Interviewer: What surface does this 93-residue minibinder cover on the first N-terminal beta-propeller domain-containing protein of Schistosoma ELP1?

The target sequence is MFSHQTVPVSNTQYDDGRFEIAWRDDGLYFAVSWIDPLTENRRRIRVYNDTGELFSTTELTNMISPGLCWRPRVQLITTAQRREGRGLDIIFFESNSQRHGEFELIGDESEKFYQVESIMFNPTGSILAVLCSGTQNHPWFSKCY

The starting binder is GPPLINLAFFIARFDDDGDVTVYVVRVRTDADDQSDLTVEVEEQSLTSASDELRFPDVTLRDPDNGDIIAVDVRVTVVEDGDDLTIYVEVRIL

Folding the sequences together gives this model.
């Protein structure tokens, strides 16, 4: 059972600190993505079973970005990982939180900096849509604290 | 003034071998009148069976002034063999 939390300041550029939950297609597990103040405000992912018991936690991974869903049928946790430039990868974890792979979504040479607002797969898991926001007149690159 | 909101949809298509192709569809607001939050929609013709992906009630925040808008996004992806057609409709709520 997840409760309301104060939204901590992320240590990752362009992360609004939001809490996200995504259910696996069979409803037996859900994944949570949140900013963990105990790990230097890094975004982390945990997996819970359908009764709310903790099943697994991902290894500490730098630069996880908002955006969380499951790839249906293959049943992979899907999220984004920021590179130091303007680039972004989509990364996968298995239900037991082991890293499963990644691909490049946005190259480092992109002229624009994008923030991930939402991600989702189609029902077969053959198409991933990633909704991003940004502004051409006010690029977000190099915004760090 | 300039557009307040830039939206980009990255569409990743996985083939049978697991290879990924990424397509980009960009949508931006029309900033030339009081409807600065009007979203310009790129539309492609639909020719066969399609998948629809909905992003309901997406909240976007203007990074300069903190203004908040909500949008409803519908992405339709039509696969016809190797061809892919992407249709994006954005509605400001």
């Amino acid at each position: 059972m997840f409760s309301h939390q104060t939204v901590p300041v992320s240590n990752t550029q362009y992360d609004d600190g939001r809490f996200e939950i995504a259910w696996r297609d069979d409803g037996l597990y859900f994944a949570v993505s949140w900013i963990d103040p105990l790990t230097e405000n890094r975004r982390r992912i945990r997996v819970y079973n359908d009764t709310g018991e903790l099943f697994s936690t991902t290894e500490l991974t730098n630069m996880i970005s908002p955006g969380l869903c499951w790839r249906p049928r293959v049943q992979l946790i899907t999220t984004a990982q920021r590179r130091e430039g303007r680039g972004l990868d989509i990364i996968f974890f298995e239900s037991n939180s082991q890293r499963h792979g990644e691909f490049e979504l946005i190259g480092d040479e992109s002229e624009k900096f994008y923030q991930v607002e939402s991600i989702m797969f189609n029902p077969t898991g053959s198409i991933l849509a990633v909704l991003c926001s940004g502004t051409q007149n006010h690029p977000w690159f190099s915004k760090c604290y | 003034g300039p557009p307040l909101i830039n939206l980009a949809f990255f569409i990743a298509r996985f083939d049978d071998d697991g290879d990924v192709t990424v397509y980009v569809v960009r949508v931006r607001t029309d900033a030339d009148d009081q409807s600065d939050l009007t979203v310009e929609v790129e539309e492609q013709s639909l020719t066969s069976a399609s998948d629809e992906l909905r992003f309901p009630d997406v909240t976007l925040r203007d990074p300069d002034n903190g203004d908040i808008i909500a949008v409803d996004v519908r992405v339709t992806v039509v696969e016809d063999g190797d061809d892919l057609t992407i249709y994006v409709e954005v509605r400001i709520l």

Designer: It covers a largely hydrophobic sheet edge. The binder's first strand pairs with target S126 through G134 by backbone hydrogen bonds, and its other strands add side chains on both sides. All structures and outcomes here are computed, not measured.

Interviewer: Binder R28, in strand 2, has no lasting contact with the target. Suppose R28S is introduced. What happens to binding?

Designer: Probably little change at all. Serine makes no stable contact either, so the interface seems not to need this charge. The starting design remains our reference, the best so far.

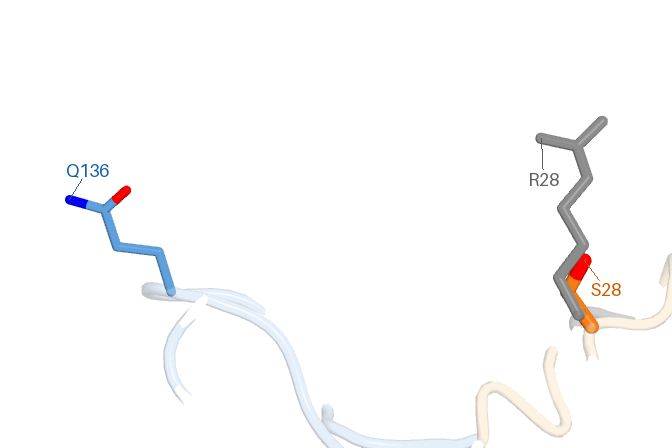
R28S is shown near target Q136, with the old side chain gray, the new one orange and target residues blue. Only one of the repeated predictions is pictured each time, with dashes for its possible hydrogen bonds; only those that persist from model to model count as bonds in the text.

Interviewer: Binder A8 touches target Y114 and pairs with the backbone of C132, while binder P63, in a loop, touches target W140. What happens with A8N and P63D?

Designer: Predicted binding deteriorates sharply, and the mutant cannot be placed reliably on the target. Asparagine may crowd the paired strands, or losing proline may disturb the loop, but the effects cannot be separated.

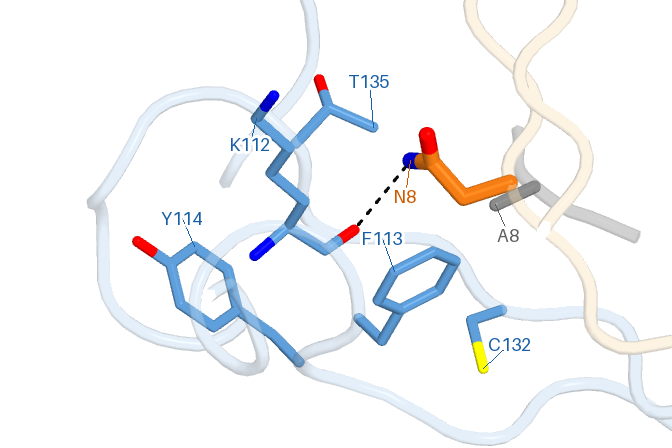
A8N is shown with target K112, F113, Y114, C132 and T135.

Interviewer: Binder D51 hydrogen-bonds to target N122, and binder V58 rests against target L131. Consider D51T with V58I. Does the pair raise, lower or preserve binding?

Designer: Raises it, in the prediction. T51 touches target N122 without the hydrogen bond, I58 stays against target L131, and binder L60 loses target E117. The larger isoleucine may fit the leucine better, though either mutation could be responsible. Both enter the reference.

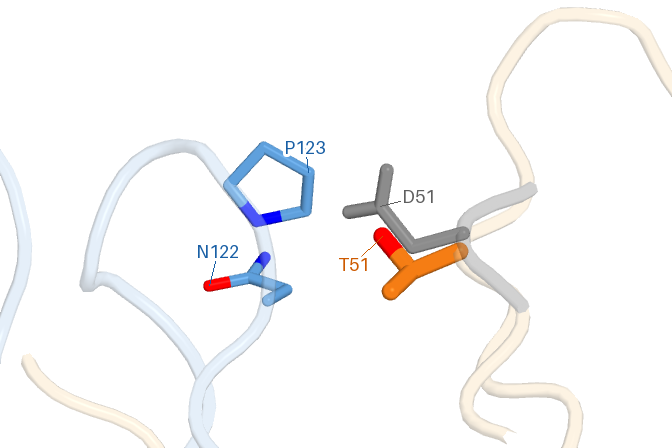
D51T is shown beside target N122 and P123.

Interviewer: Binder T51 now lies against target N122, and P63 only grazes target H138, P139 and W140. How does a mutant with T51Y and P63Q compare?

Designer: It is predicted to bind more weakly than the reference. Y51 reaches target N122 and I127, and Q63 meets target P139. The added contact may not repay the cost of a bulky ring or a looser loop.

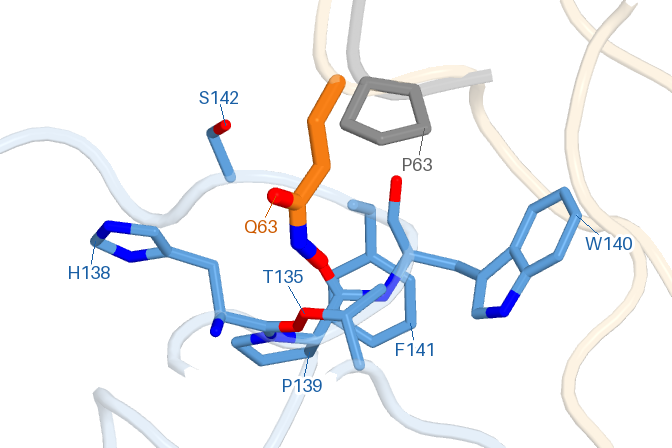
P63Q is shown with target T135 and H138 through S142.

Interviewer: Binder L4, early in strand 1, has no regular partner on the target. Suppose it becomes arginine, L4R.

Designer: Predicted binding improves, and L4R joins the reference. R4 has no regular partner either. Binder I58 gains target E117 and binder V73 gains target L131, while binder F10 and F55 lose target Y114 and I119, respectively. The benefit may be indirect, and these contacts do not settle its cause.

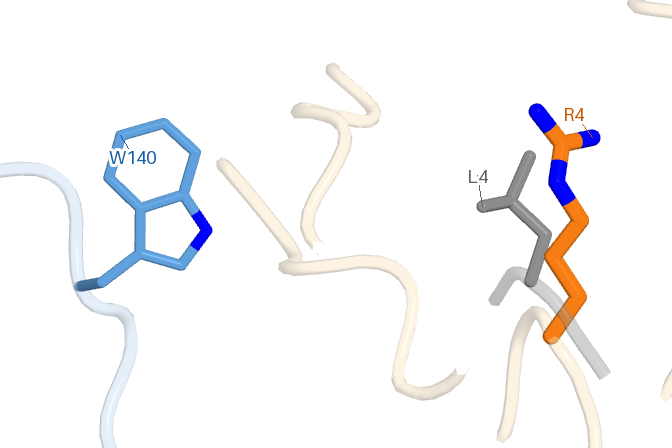
L4R is shown with target W140.

Interviewer: Binder R26, in strand 2, hydrogen-bonds to target Y114. What happens when the binder carries R26F?

Designer: Modelled binding deteriorates. Phenylalanine lies against target Y114 but cannot supply the hydrogen bond, and the contact changes that accompany L4R are reversed. Touching that tyrosine alone apparently does not make up for the loss.

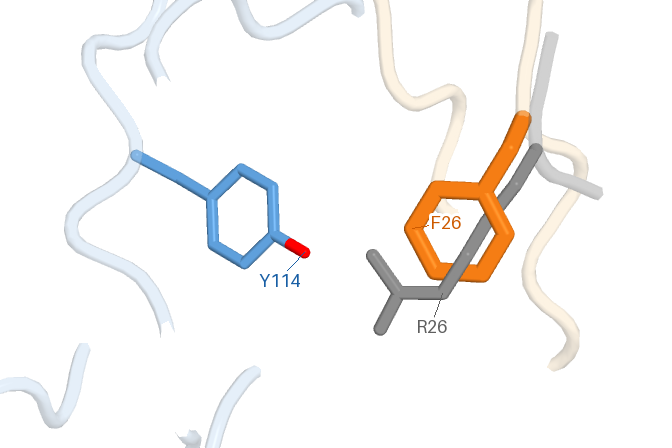
R26F is shown beside target Y114.

Interviewer: Binder E40 sits in a loop without engaging the target, and V73, in strand 5, touches target L131. Do E40G and V73A together raise, lower or preserve binding?

Designer: They raise it, by the prediction, and both are carried forward. Neither new residue holds a target contact, and binder R61 loses target W140. Glycine might ease the loop or alanine relieve crowding, but the contacts leave the gain unexplained.

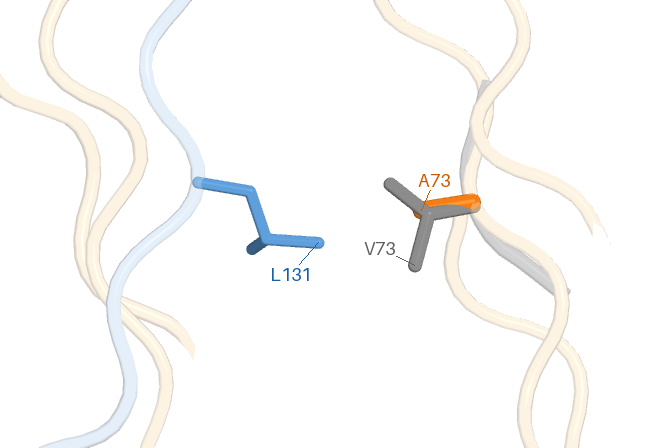
V73A is shown with target L131.

Interviewer: In this reference, binder R26 still bonds to target Y114, while P63 has no persistent contact. Describe the mutant with R26F and P63V.

Designer: It is expected to bind far more weakly than the reference. No trustworthy bound arrangement emerges, so there are no new contacts to interpret, and this pair alone cannot show which mutation is to blame.

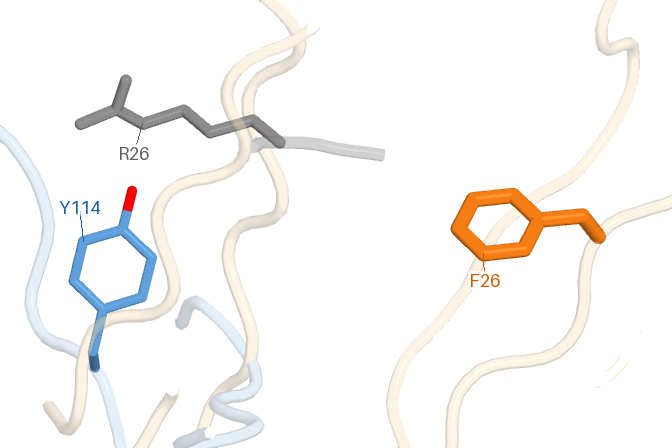
R26F is shown near target Y114, with the mutant laid onto the earlier design's pose.

Interviewer: Suppose P63V is introduced alone, replacing that proline with no firm hold on the target.

Designer: Predicted binding weakens greatly. Valine does not engage the target either. Proline restricts the backbone, so its likely job is to shape the binder's loop. This mutation could be enough to explain the previous result.

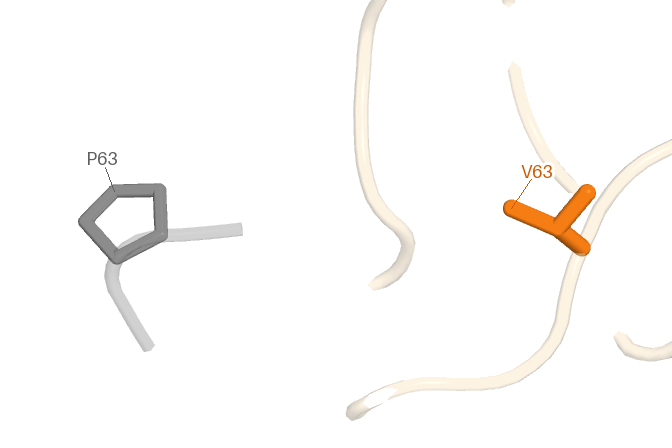
P63V is shown with the old binder laid onto the new pose and no target residue close enough to draw.

Interviewer: Binder D36 is a loop residue with no settled contact, and T59, in strand 4, just brushes target E117. What happens with D36E and T59R?

Designer: Binding is expected to stay level, so the reference stands. E36 finds no partner, and R59 still only brushes target E117. Opposite charges probably offer little when they meet so loosely.

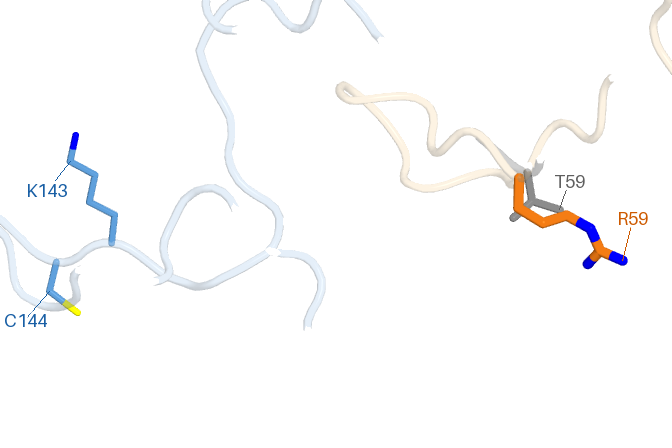
T59R is shown with target K143 and C144.

Interviewer: Consider R26F with T59R, replacing the arginine bonded to target Y114 and the threonine skimming target E117. Which way does binding go?

Designer: It is preserved in the prediction, and neither mutation is kept. F26 meets target W140, F141 and C144, while R59 stays marginal. Binder N6 trades contact with target G134 for Q136 and F141, and binder A8 trades target Y114 for W140. The ring's new aromatic neighbors may offset the lost hydrogen bond.

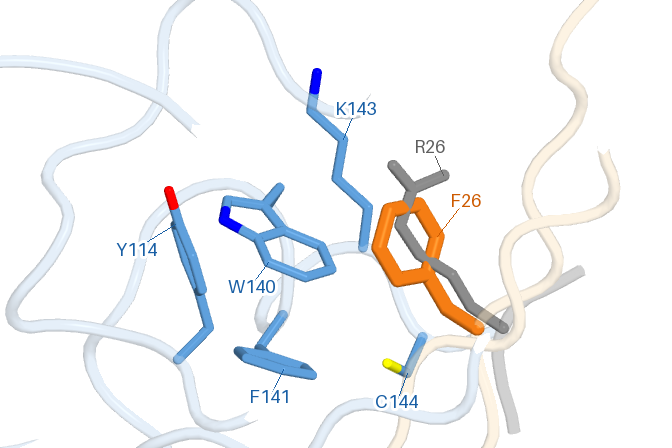
R26F is shown with target Y114, W140, F141, K143 and C144.

Interviewer: Neither binder P63 nor T85, in strand 6, stays in touch with the target. How does the mutant with P63V and T85A bind?

Designer: Far more weakly than the reference, as modelled. Neither replacement engages the target, but the binder shifts and its R13 loses target I127. That fits an indirect, structural role for the proline.

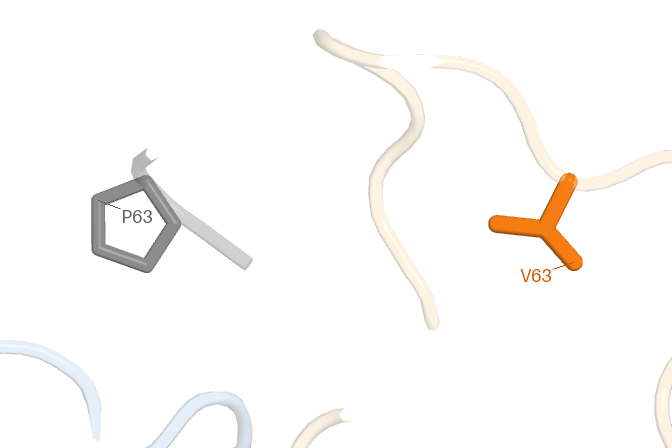
P63V is shown with the old binder superimposed on the new pose and no target residue within drawing range.

Interviewer: Binder I11, midway along the pairing strand, sits against target A129. Suppose I11R is introduced.

Designer: Binding is predicted to weaken severely, with no dependable placement on the target. Isoleucine is hydrophobic and favors strands, whereas a long, charged arginine probably fits poorly over this small nonpolar residue.

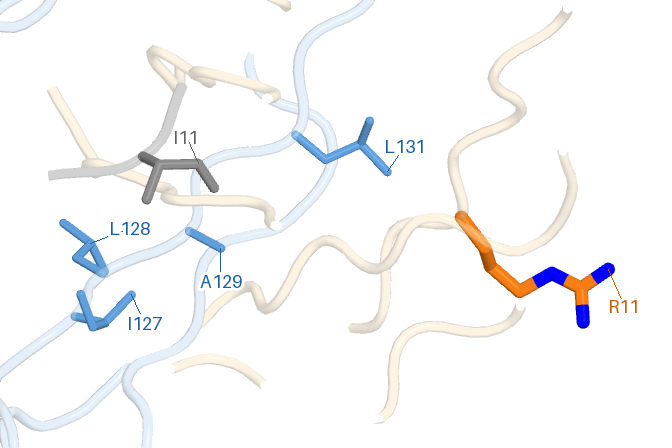
I11R is shown with target I127, L128, A129 and L131, with the mutant laid onto the earlier design's pose.

Interviewer: Binder loop residues D16 and P63 both lack stable target contacts. What happens with D16E and P63V?

Designer: Computed binding deteriorates. Neither new residue finds a partner, and binder I58 loses target E117. Losing proline is again the likely cause, though the contacts do not explain why the drop is smaller than with P63V alone.

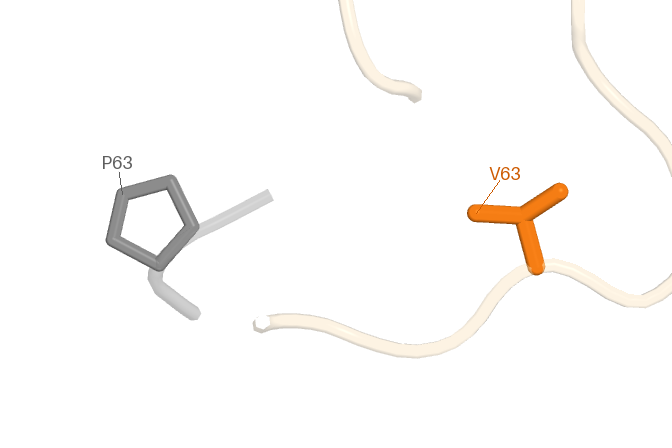
P63V is shown with the old binder overlaid on the new pose and no target residue near enough to appear.

Interviewer: Consider R26F with E42P, changing the binder's hydrogen-bond partner for target Y114 and a loop residue with no regular contact. Is binding raised, lowered or preserved?

Designer: Preserved, according to the prediction, so the reference is unchanged. F26 meets target Y114, W140 and Y145, while P42 stays unengaged. Binder N6 gains target F141, and binder I58 loses target E117. Again, phenylalanine seems to break even when it finds aromatic partners beyond target Y114.

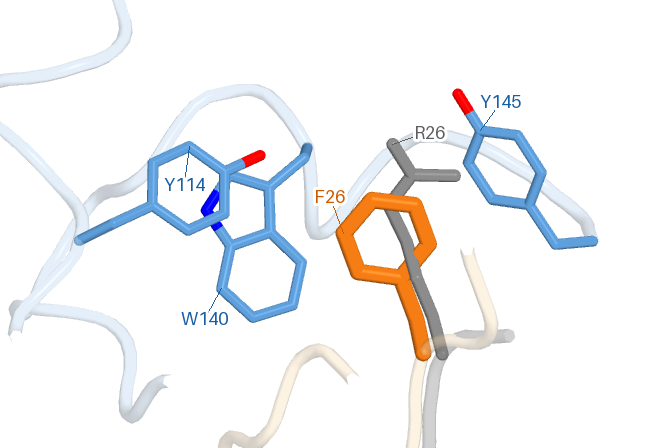
R26F is shown among target Y114, W140 and Y145.

Interviewer: Binder V41, in the same loop, makes no sustained contact. Describe the V41P mutant.

Designer: It is predicted to bind about as the reference does, and is not adopted. Proline adds no contact, and the loop seems to tolerate its stiffer backbone.

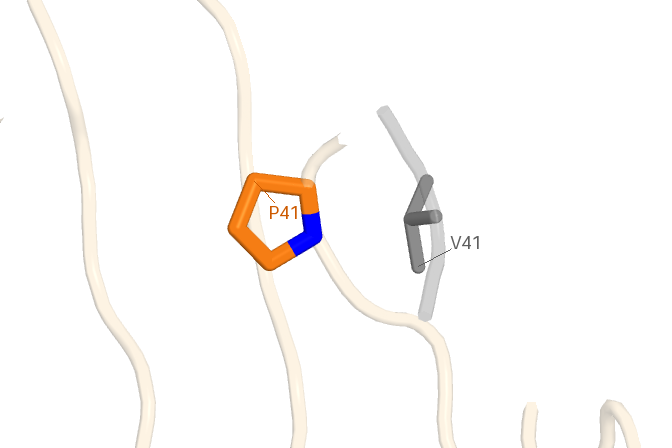
V41P is shown with the old binder laid onto the new pose and no target residue close enough to draw.

Interviewer: Suppose binder I11, resting on target A129, takes the mutation I11W.

Designer: Expected binding weakens greatly. W11 touches target I127 and A129, and binder F9 gains target A129. However, binder R13 and V77 lose target I127, and binder T51 loses its close fit against target N122. The ring probably displaces its neighbors. Together with I11R, this suggests that size matters here, even for a hydrophobic residue.

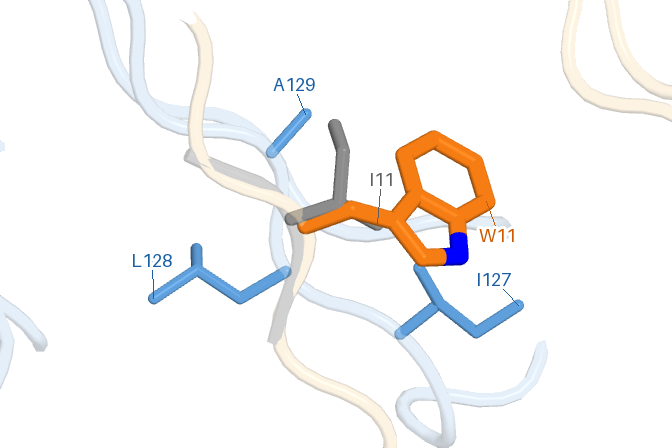
I11W is shown with target I127, L128 and A129.

Interviewer: Binder V41 has no fixed partner, and T59 lightly touches target E117. What happens when the binder carries V41P and T59P?

Designer: Predicted binding stays level, and neither is retained. P41 remains unengaged, and P59 only skims target E117 and K143. Proline often disrupts strands, but this peripheral position appears to accept it.

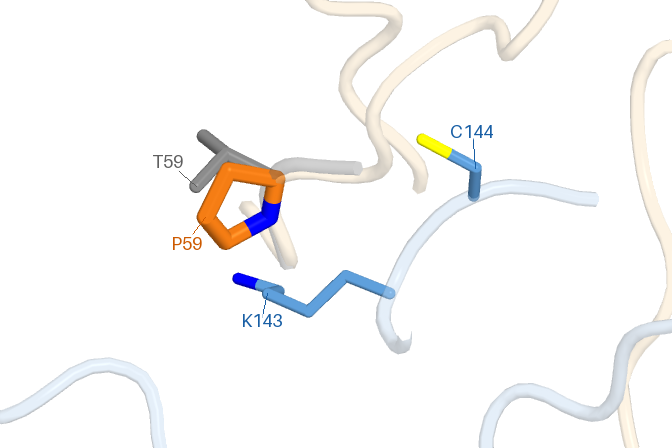
T59P is shown with target K143 and C144.

Interviewer: In the current reference, binder T51 both touches and hydrogen-bonds to target N122, while E89, in strand 6, has no lasting contact. Do T51N and E89R raise, lower or preserve binding?

Designer: They preserve it, as computed, and the reference stays. N51 keeps both interactions with target N122, and R89 finds no partner. Another small polar side chain can apparently do threonine's job.

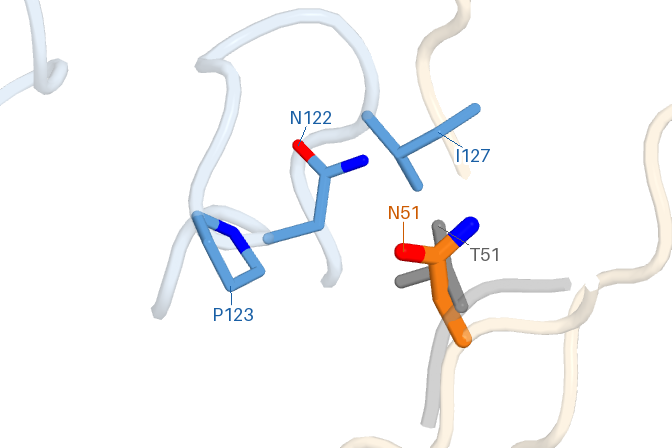
T51N is shown with target N122, P123 and I127.

Interviewer: Which design is best overall?

Designer: The one carrying L4R, E40G, D51T, V58I and V73A. It is predicted to bind far better than the start, with a confidently modelled interface.

Its sequence is GPPRINLAFFIARFDDDGDVTVYVVRVRTDADDQSDLTVGVEEQSLTSASTELRFPDITLRDPDNGDIIAVDARVTVVEDGDDLTIYVEVRIL

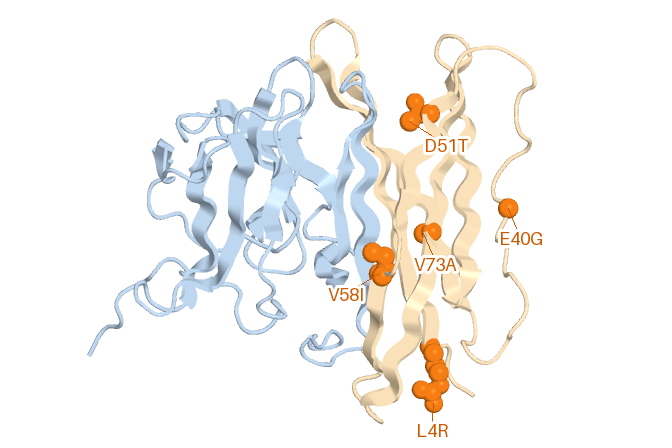
The final complex shows the target in pale blue and the binder in pale orange, with side chains that differ from the start as orange spheres.

Interviewer: What does this target want from a binder?

Designer: The predictions favor a strand, binder N6 through F14, that pairs with the target's edge and carries mostly hydrophobic side chains. On one face, binder F10, A12, V20 and V22 cover the patch around target F103 and L105, while binder F14 settles among target F92, F103 and F121. On the other, binder L7, F9, F55 and I58 surround target L131, binder I11 covers target A129, binder L53 meets target M120, and binder R13 and V77 flank target I127.

Around that core, they favor a small polar residue at binder position 51 for target N122, and arginine at 26 for target Y114, where phenylalanine at best breaks even. They argue against long or bulky replacements for binder I11 and against replacing binder P63, despite its lack of direct contact. Keeping binder A8 small is prudent, though that effect is never isolated. The binder's loop around positions 40 to 42, and position 59, appear much more open to change.